The target is a GGDEF domain-containing protein from Methylomonas, and the sequence here may cover just one domain of it. The site spans a helical surface and its neighbouring loops.

Target sequence: MDIDRFKRINDSYGHIIGDNVIKFVASLMCQFAFPHHHVARYGGEELAIIMPDTTLEEAREICENIRAAMEKSHLRRKANNEVIGIVTISIGIARLQCGENVENFIIRADKALYQAKENGRNRVVC

The binder is a 120-residue nanobody (VHH), with the starting sequence: EVQLAESGGGLVEPGGSLRLSCAASGRTSSIEFMGWGRQAPGKQRELVATISRDGKTIYVDSVKGRFTISRDNAKNTVYLQMNSLKPEDTAVYYCNALSAELWDSNNLSWGQGTQVTVSS

Computed backbone of the complex, before any changes:
Amino acid sequence: MDIDRFKRINDSYGHIIGDNVIKFVASLMCQFAFPHHHVARYGGEELAIIMPDTTLEEAREICENIRAAMEKSHLRRKANNEVIGIVTISIGIARLQCGENVENFIIRADKALYQAKENGRNRVVC
Amino acid sequence: EVQLAESGGGLVEPGGSLRLSCAASGRTSSIEFMGWGRQAPGKQRELVATISRDGKTIYVDSVKGRFTISRDNAKNTVYLQMNSLKPEDTAVYYCNALSAELWDSNNLSWGQGTQVTVSS
């Protein structure tokens, strides 16, 4: 997962707000993921869910629910409830294939994520 | 801050039903998601169901078809209708709320819990 236009958030609101946006996305993923799934921060603005024992159809539904939830969220910057602009995420999904090495698996997920961004962001691509 | 108050727990026979309620108070305007978790004796707390502000639901597999989560946004209240209860559903059930506040890194709040016991 990648937070859409994250540099703009940091430039507009500063890195403290940007870091808290990442924390909110992680909390959202934890709320929607199954108990046996693993949510991790993969890079600066990249997040991952590892979904053992999960069909591709289930994973797609979970990820679409997370994407839709993020799009509808009203993120608030201060205790006075001032809302920042709409923040969206782009999601790439891959299912581990039989005999596939980890490197190729990650590459397929990254390719799907790149496609989500190229197709206009704020979407899930398998 | 968001305060959560659960109610509706109790003792029920296998196959029975219970309805849990959770009312949120405090800074409720920032709540985007409400849900239920549970903790059985000797186990970790697990998420049971969540519902978004616009009514989208997710359930863990073990409760699908038996439990229904619903939400009244005007009352800031979430409900869990539990049908066809099994002994393995015995746990303390905790309400949760996910707030969209960026000035506090602890966006997920939990209630105090209500005991549900399923036994003959």

All structures and binding outcomes here come from computation, not measurement. Residues are numbered sequentially along each chain, not by an antibody scheme. Each trial makes swaps in the parent, the best design up to that point.

## Trial 1

With glycine 35 to aspartate in CDR1 and alanine 100 to isoleucine in CDR3, the variant is predicted to bind less avidly than the parent. Neither design has a reliably modelled pose, so contacts cannot explain why. The starting design stays the parent.

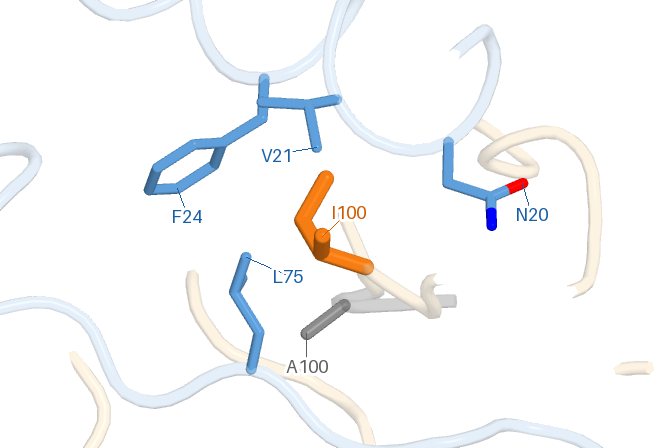
Alanine 100 to isoleucine near target Phe24 and Leu75, with the old binder overlaid on the new pose, the old side chain gray, the new one orange and target residues blue. Only one of the repeated predictions is pictured each time, with dashes for its possible hydrogen bonds; a bond that most other predictions lack is treated as absent in the text.

## Trial 2

The read on tryptophan 103 to aspartate and serine 105 to proline, both in CDR3, is a predicted gain in affinity. A credible pose now appears. Asp103 forms a salt bridge with target Arg77, lies against Lys78 and hydrogen-bonds to its backbone, while Pro105 grazes target Asn20 and Lys23. An acid plausibly suits this basic loop, though the swaps are not tested separately. Both carry forward.

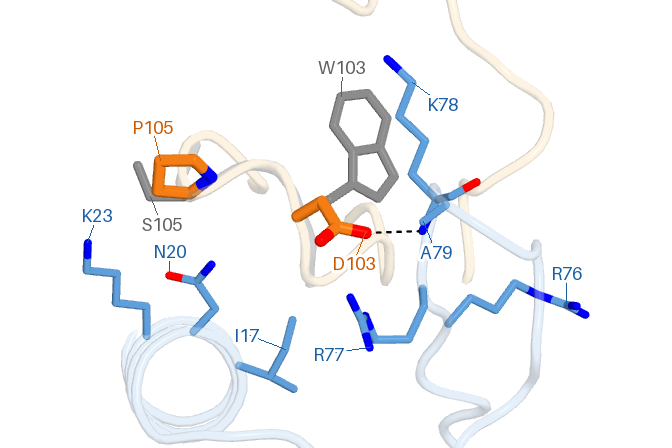
Tryptophan 103 to aspartate and serine 105 to proline, with target Asn20, Lys23, Arg77 and Lys78.

## Trial 3

Here isoleucine 58 to phenylalanine in CDR2 and asparagine 107 to phenylalanine in CDR3 are examined, and predicted binding is enhanced. Position 58 shifts from target Phe32 and Asn65 to Ala68 and Ala69. Position 107 trades a hydrogen bond to target Ser27 for packing against Asn20, Lys23, Phe24 and Ser27.

Elsewhere, binder Glu32 loses a hydrogen bond to target His74, and binder Phe33 leaves target Ser73. The rings may compensate by burying more helical surface. Both are kept.

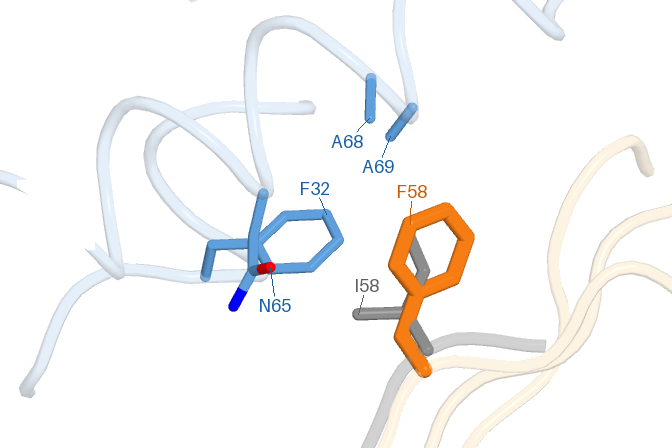
Isoleucine 58 to phenylalanine, with target Phe32, Asn65, Ala68 and Ala69.

## Trial 4

The proline 105 to isoleucine variant is predicted to bind less tightly than the parent. Proline brushes target Asn20 and Lys23, whereas isoleucine makes no lasting contact, although binder Arg27 now meets target Lys78. Since proline touches so little, its value may lie in restraining the CDR3 backbone. It stays.

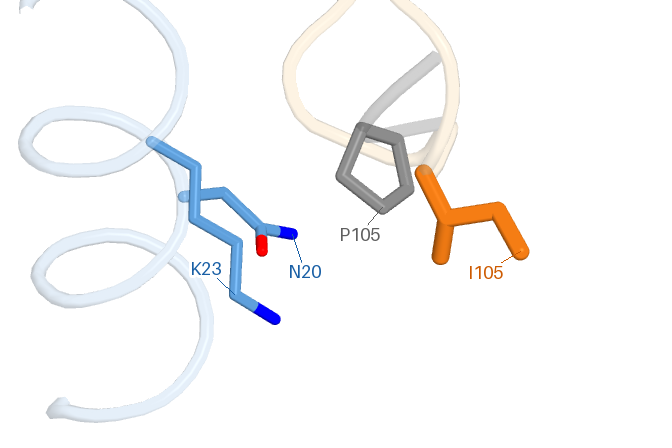
Proline 105 to isoleucine, with target Asn20 and Lys23.

## Trial 5

For leucine 102 to glutamate in CDR3, the prediction is a large loss of affinity. Leucine nestles among target Ile17, Val21, Leu75, Arg76 and Ile84, and its backbone hydrogen-bonds to Asn20 and to the backbone of Arg76. With glutamate, no dependable pose remains. Burying a charge in this mostly hydrophobic pocket is probably too costly, and the swap is dropped.

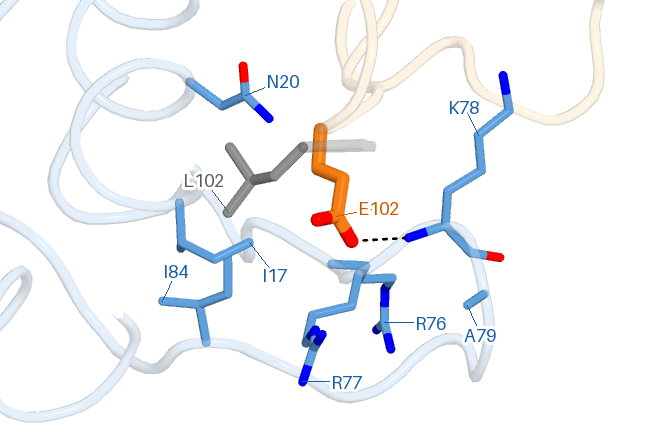
Leucine 102 to glutamate, with target Ile17, Asn20, Arg76 and Ile84.

## Trial 6

Leucine 98 to methionine in CDR3 enhances predicted binding. Leucine contacts target Phe24 and Leu28, and methionine adds Ser27 and Gln31, perhaps because its longer, flexible chain follows the helix better. The swap is kept, although binder Asn96 loses its hydrogen bond to target Gln31, and binder Leu102 and Phe107 stop packing against target Arg76 and Ser27, respectively.

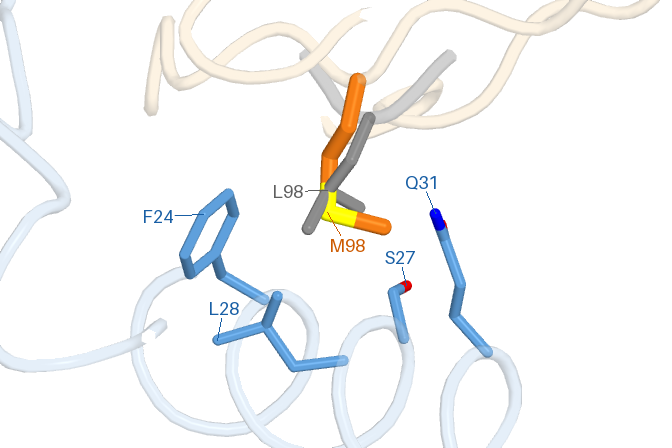
Leucine 98 to methionine, with target Phe24, Ser27, Leu28 and Gln31.

## Trial 7

With glutamate 32 to isoleucine in CDR1 and asparagine 96 to glycine in CDR3, the variant is expected to bind far less avidly. In the parent, Glu32 rests against target Ser73 and His74 and hydrogen-bonds to the His74 backbone, while Asn96 only skims target Gln31. The variant has no trustworthy pose. Isoleucine cannot make that side-chain bond and glycine may loosen the loop, so either could be responsible. Neither is kept.

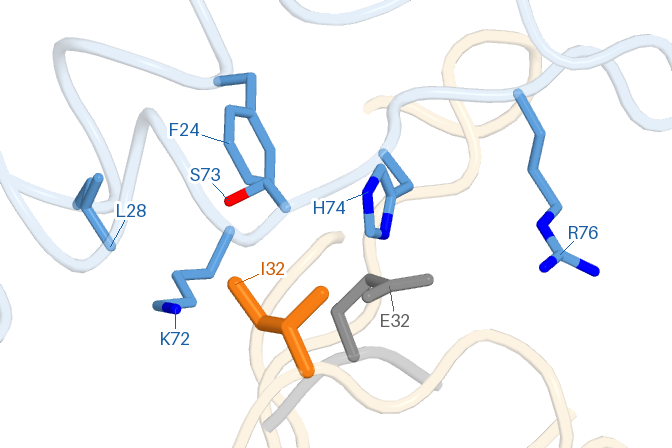
Glutamate 32 to isoleucine, with target Lys72, Ser73 and His74.

## Trial 8

The read on serine 52 to lysine in CDR2 is a steep drop in computed affinity. Serine grazes target Lys72, and lysine grazes both Lys72 and Ser73. Such light contacts explain little, but a positive charge beside the target's lysine may be repelled. The parent stands.

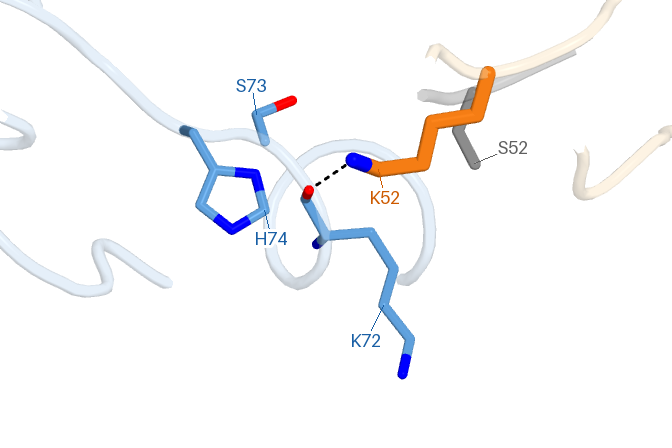
Serine 52 to lysine, with target Lys72, Ser73 and His74.

## Trial 9

Here phenylalanine 33 to tryptophan in CDR1 is paired with glutamate 101 to aspartate in CDR3, and modelled binding improves. Position 33 keeps target Ala69, exchanges Leu28 for Lys72 and gains a hydrogen bond to Ser73. Either acid at 101 lies against target Lys78. Binder Glu32 regains its hydrogen bond to target His74, while binder Phe107 leaves target Asn20.

Tryptophan offers both a broad ring and a hydrogen-bond donor, which may suit this partly polar patch, but its effect is not isolated. Both swaps carry forward.

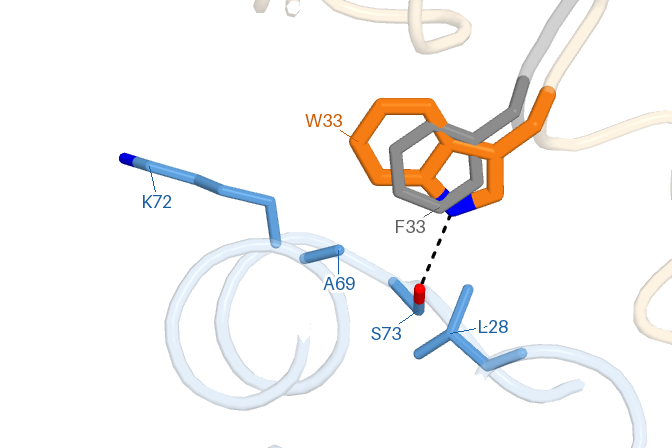
Phenylalanine 33 to tryptophan, with target Leu28, Ala69, Lys72 and Ser73.

## Trial 10

With serine 29 to phenylalanine in CDR1 and lysine 56 to serine in CDR2, the variant is predicted to bind about as well as the parent. Phe29 reaches target Lys78 where serine had no stable contact, and position 56 touches target Lys72 either way. The added contact brings no evident net benefit, and neither swap is adopted.

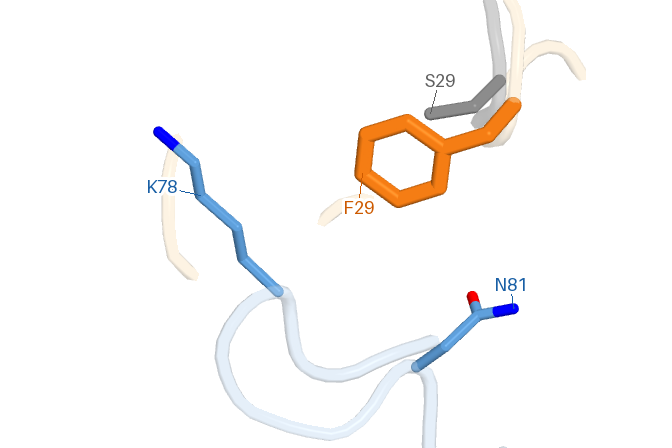
Serine 29 to phenylalanine, with target Lys78 and Asn81.

## Trial 11

The swaps are glutamate 32 to asparagine, tryptophan 33 to glutamine, methionine 98 to tyrosine and alanine 100 to methionine. Together they are expected to cost a great deal of affinity, and the pose becomes uncertain.

In the parent, Glu32 and Trp33 hydrogen-bond to target His74 and Ser73, and Met98 covers target Phe24, Ser27 and Leu28. Ala100 fits against target Phe24 and Leu75 and pairs backbones with Arg76. Lost CDR1 contacts or crowding in CDR3 could explain the result. All are discarded.

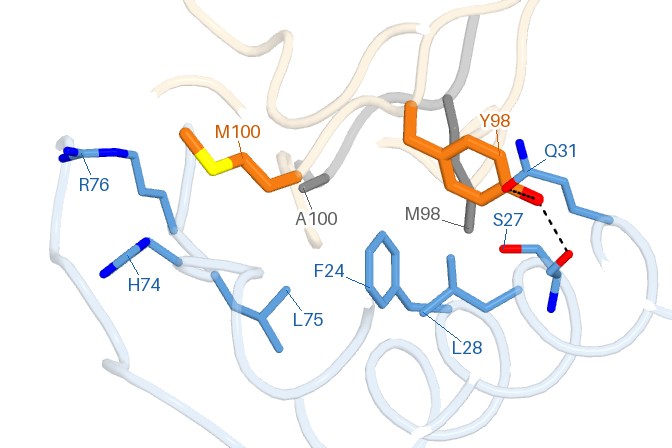
Methionine 98 to tyrosine and alanine 100 to methionine, with target Phe24, Leu28, Leu75 and Arg76.

## Trial 12

Arginine 53 to isoleucine and phenylalanine 58 to leucine, both in CDR2, diminish predicted binding. Ile53 removes a positive charge near target Arg76 and only brushes His74. Leu58 retains target Phe32 and Ala69 but loses Asn65 and Ala68. Elsewhere, the backbone of binder Asp61 hydrogen-bonds to target Glu61, and binder Leu102 again packs against target Arg76. Reduced coverage at 58 may outweigh these gains, though Ile53 could also contribute. The parent is unchanged.

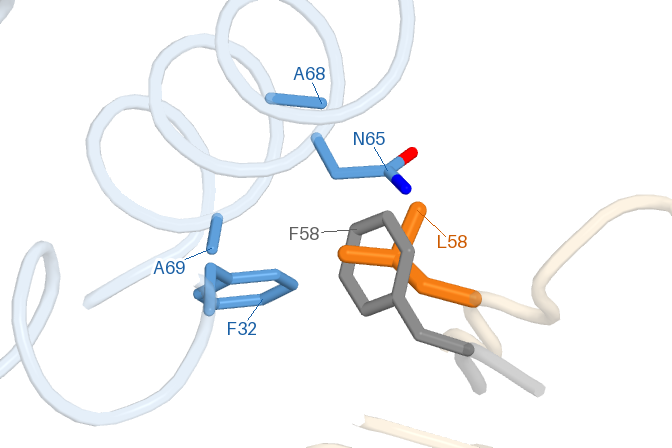
Phenylalanine 58 to leucine, with target Phe32, Asn65, Ala68 and Ala69.

## Trial 13

The phenylalanine 107 to tyrosine variant is expected to bind about as avidly as the parent. Both rings sit against target Lys23 and Phe24, and tyrosine adds a hydrogen bond to the Asn20 backbone. That bond may only repay the cost of taking the hydroxyl out of water. Phenylalanine stays.

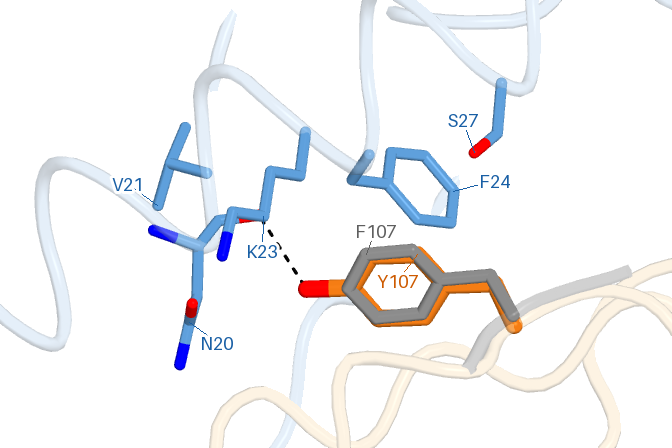
Phenylalanine 107 to tyrosine, with target Asn20, Lys23 and Phe24.

## Trial 14

The read on serine 29 to phenylalanine with serine 99 to asparagine is no real difference in predicted affinity. Phe29 goes from serine's lack of contact to touching target Asn81. Either residue at CDR3 position 99 just skims target Phe24, and binder Phe107 regains target Asn20. Phe29 finds a different partner than in trial 10, suggesting it has no settled seat. Neither swap is retained.

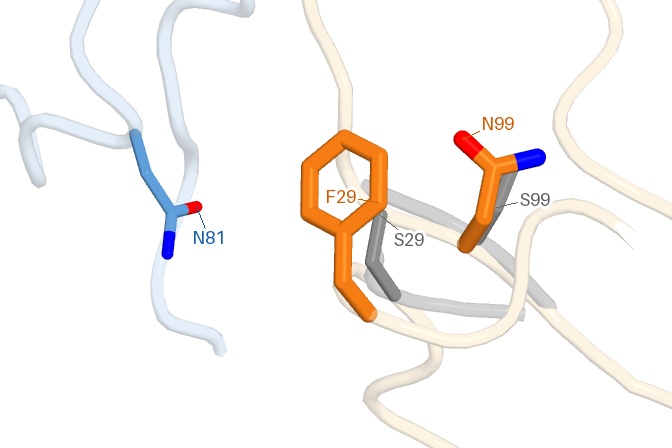
The serine 29 to phenylalanine and serine 99 to asparagine variant, with target Asn81.

## Trial 15

Here asparagine 96 to serine and proline 105 to isoleucine are examined, and computed binding is diminished. Position 96 grazes target Gln31 either way, while position 105 loses its contact with target Asn20. Binder Arg27, Met98 and Phe107 pick up target Lys78, Gln31 and Asn20, respectively, and binder Leu108 lets go of Gln31. Ile105 alone was unfavorable in trial 4, making it the likelier cause. Both are dropped.

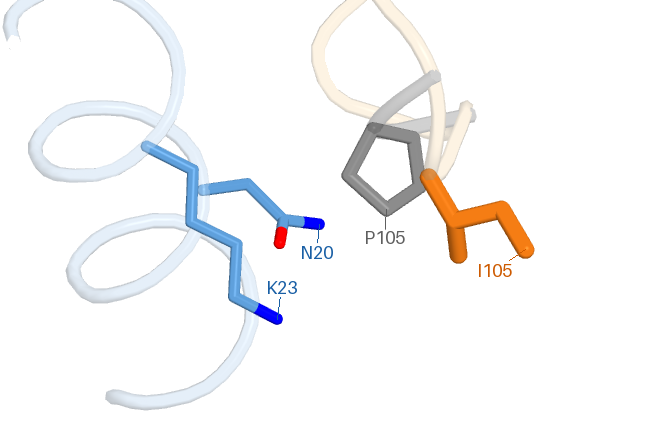
Proline 105 to isoleucine, with target Asn20 and Lys23.

## Trial 16

With methionine 98 to leucine and proline 105 to serine, the variant is predicted to bind less avidly. Both swaps restore starting residues. Leu98 meets the same target residues as methionine: Phe24, Ser27 and Leu28. Ser105 only brushes target Asn20 and Lys23, where proline sits against Asn20, and binder Leu102 regains target Arg76. These small shifts explain little, but the result agrees with trials 4 and 6. The parent stands.

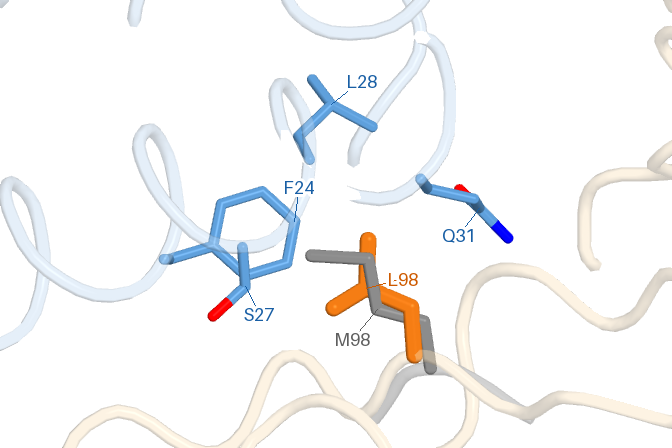
Methionine 98 to leucine, with target Phe24, Ser27, Leu28 and Gln31.

## Trial 17

For serine 52 to asparagine, lysine 56 to serine and threonine 57 to proline in CDR2, plus leucine 108 to glutamate in CDR3, the read is a gain in modelled affinity.

Position 52 moves from no stable contact to grazing target Lys72 and Ser73. Ser56 stays against Lys72 and adds a hydrogen bond to it, and binder Asp54 forms a salt bridge with the same lysine. Position 57 has no lasting contact either way. Glu108 only skims target Ser27 and Gln31, where leucine lay against Gln31, and binder Phe107 regains target Asn20.

A better polar fit around target Lys72 may explain the gain. However, Ser56 gave no net benefit in trial 10, and no single swap can be credited. All are kept.

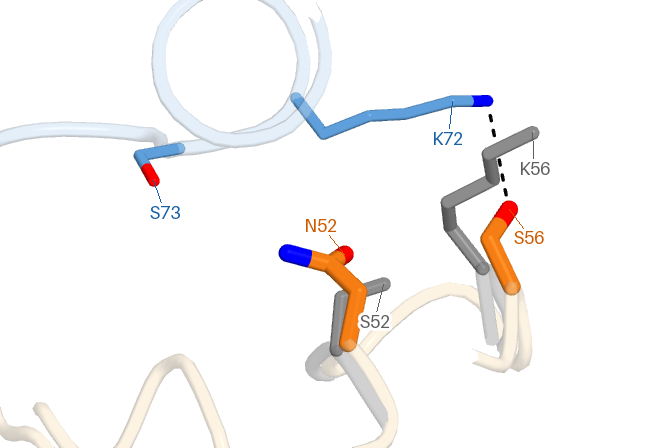
Lysine 56 to serine and serine 52 to asparagine, with target Lys72 and Ser73.

## The final design

The trial 17 variant is the best overall, with a confidently modelled interface and far better predicted binding than the start. It combines the swaps from trials 2, 3, 6, 9 and 17.

Final sequence: EVQLAESGGGLVEPGGSLRLSCAASGRTSSIEWMGWGRQAPGKQRELVATINRDGSPFYVDSVKGRFTISRDNAKNTVYLQMNSLKPEDTAVYYCNAMSADLDDPNFESWGQGTQVTVSS

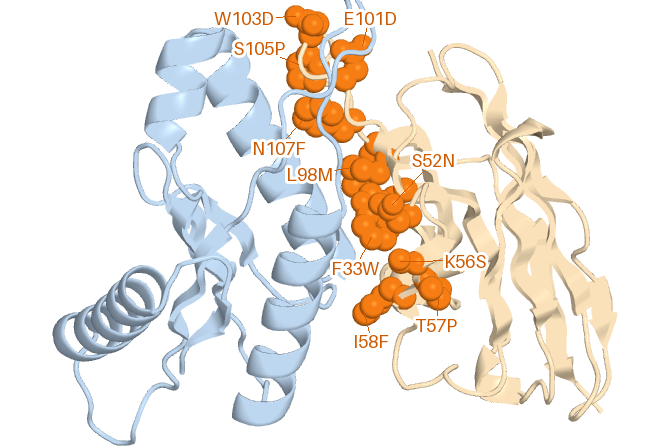
The final complex, with the target pale blue, the binder pale orange and side chains that differ from the start as orange spheres.

## What the target wants

The predictions favor a CDR3 that covers the target's hydrophobic patch and pairs backbones with Arg76. Binder Leu102 fills the pocket lined by target Ile17, Val21, Leu75 and Ile84. Around target Phe24, the preferred binder residues are methionine at 98, a small alanine at 100 and an aromatic ring at 107. Proline is favored at 105, possibly for loop shape.

The target's basic residues appear to suit acidic or neutral polar partners: binder Asp101 and Asp103 at Arg77 and Lys78, and binder Asp54 and Ser56 at Lys72. Binder Glu32 and Trp33 hydrogen-bond to target His74 and Ser73, and binder Phe58 covers target Phe32. The framework also contributes, with Leu47 against target Gln31 and Phe32, and Lys64 salt-bridged to target Glu61. Several of these preferences rest on grouped swaps or contacts alone.

The clearest things to avoid, by prediction, are glutamate at binder position 102, lysine at 52 and isoleucine at 105. Variants that replace binder Glu32 or enlarge Ala100 also fare worse, though always alongside other swaps. A ring at 29 or a hydroxyl on the ring at 107 adds contact without an evident gain in predicted affinity.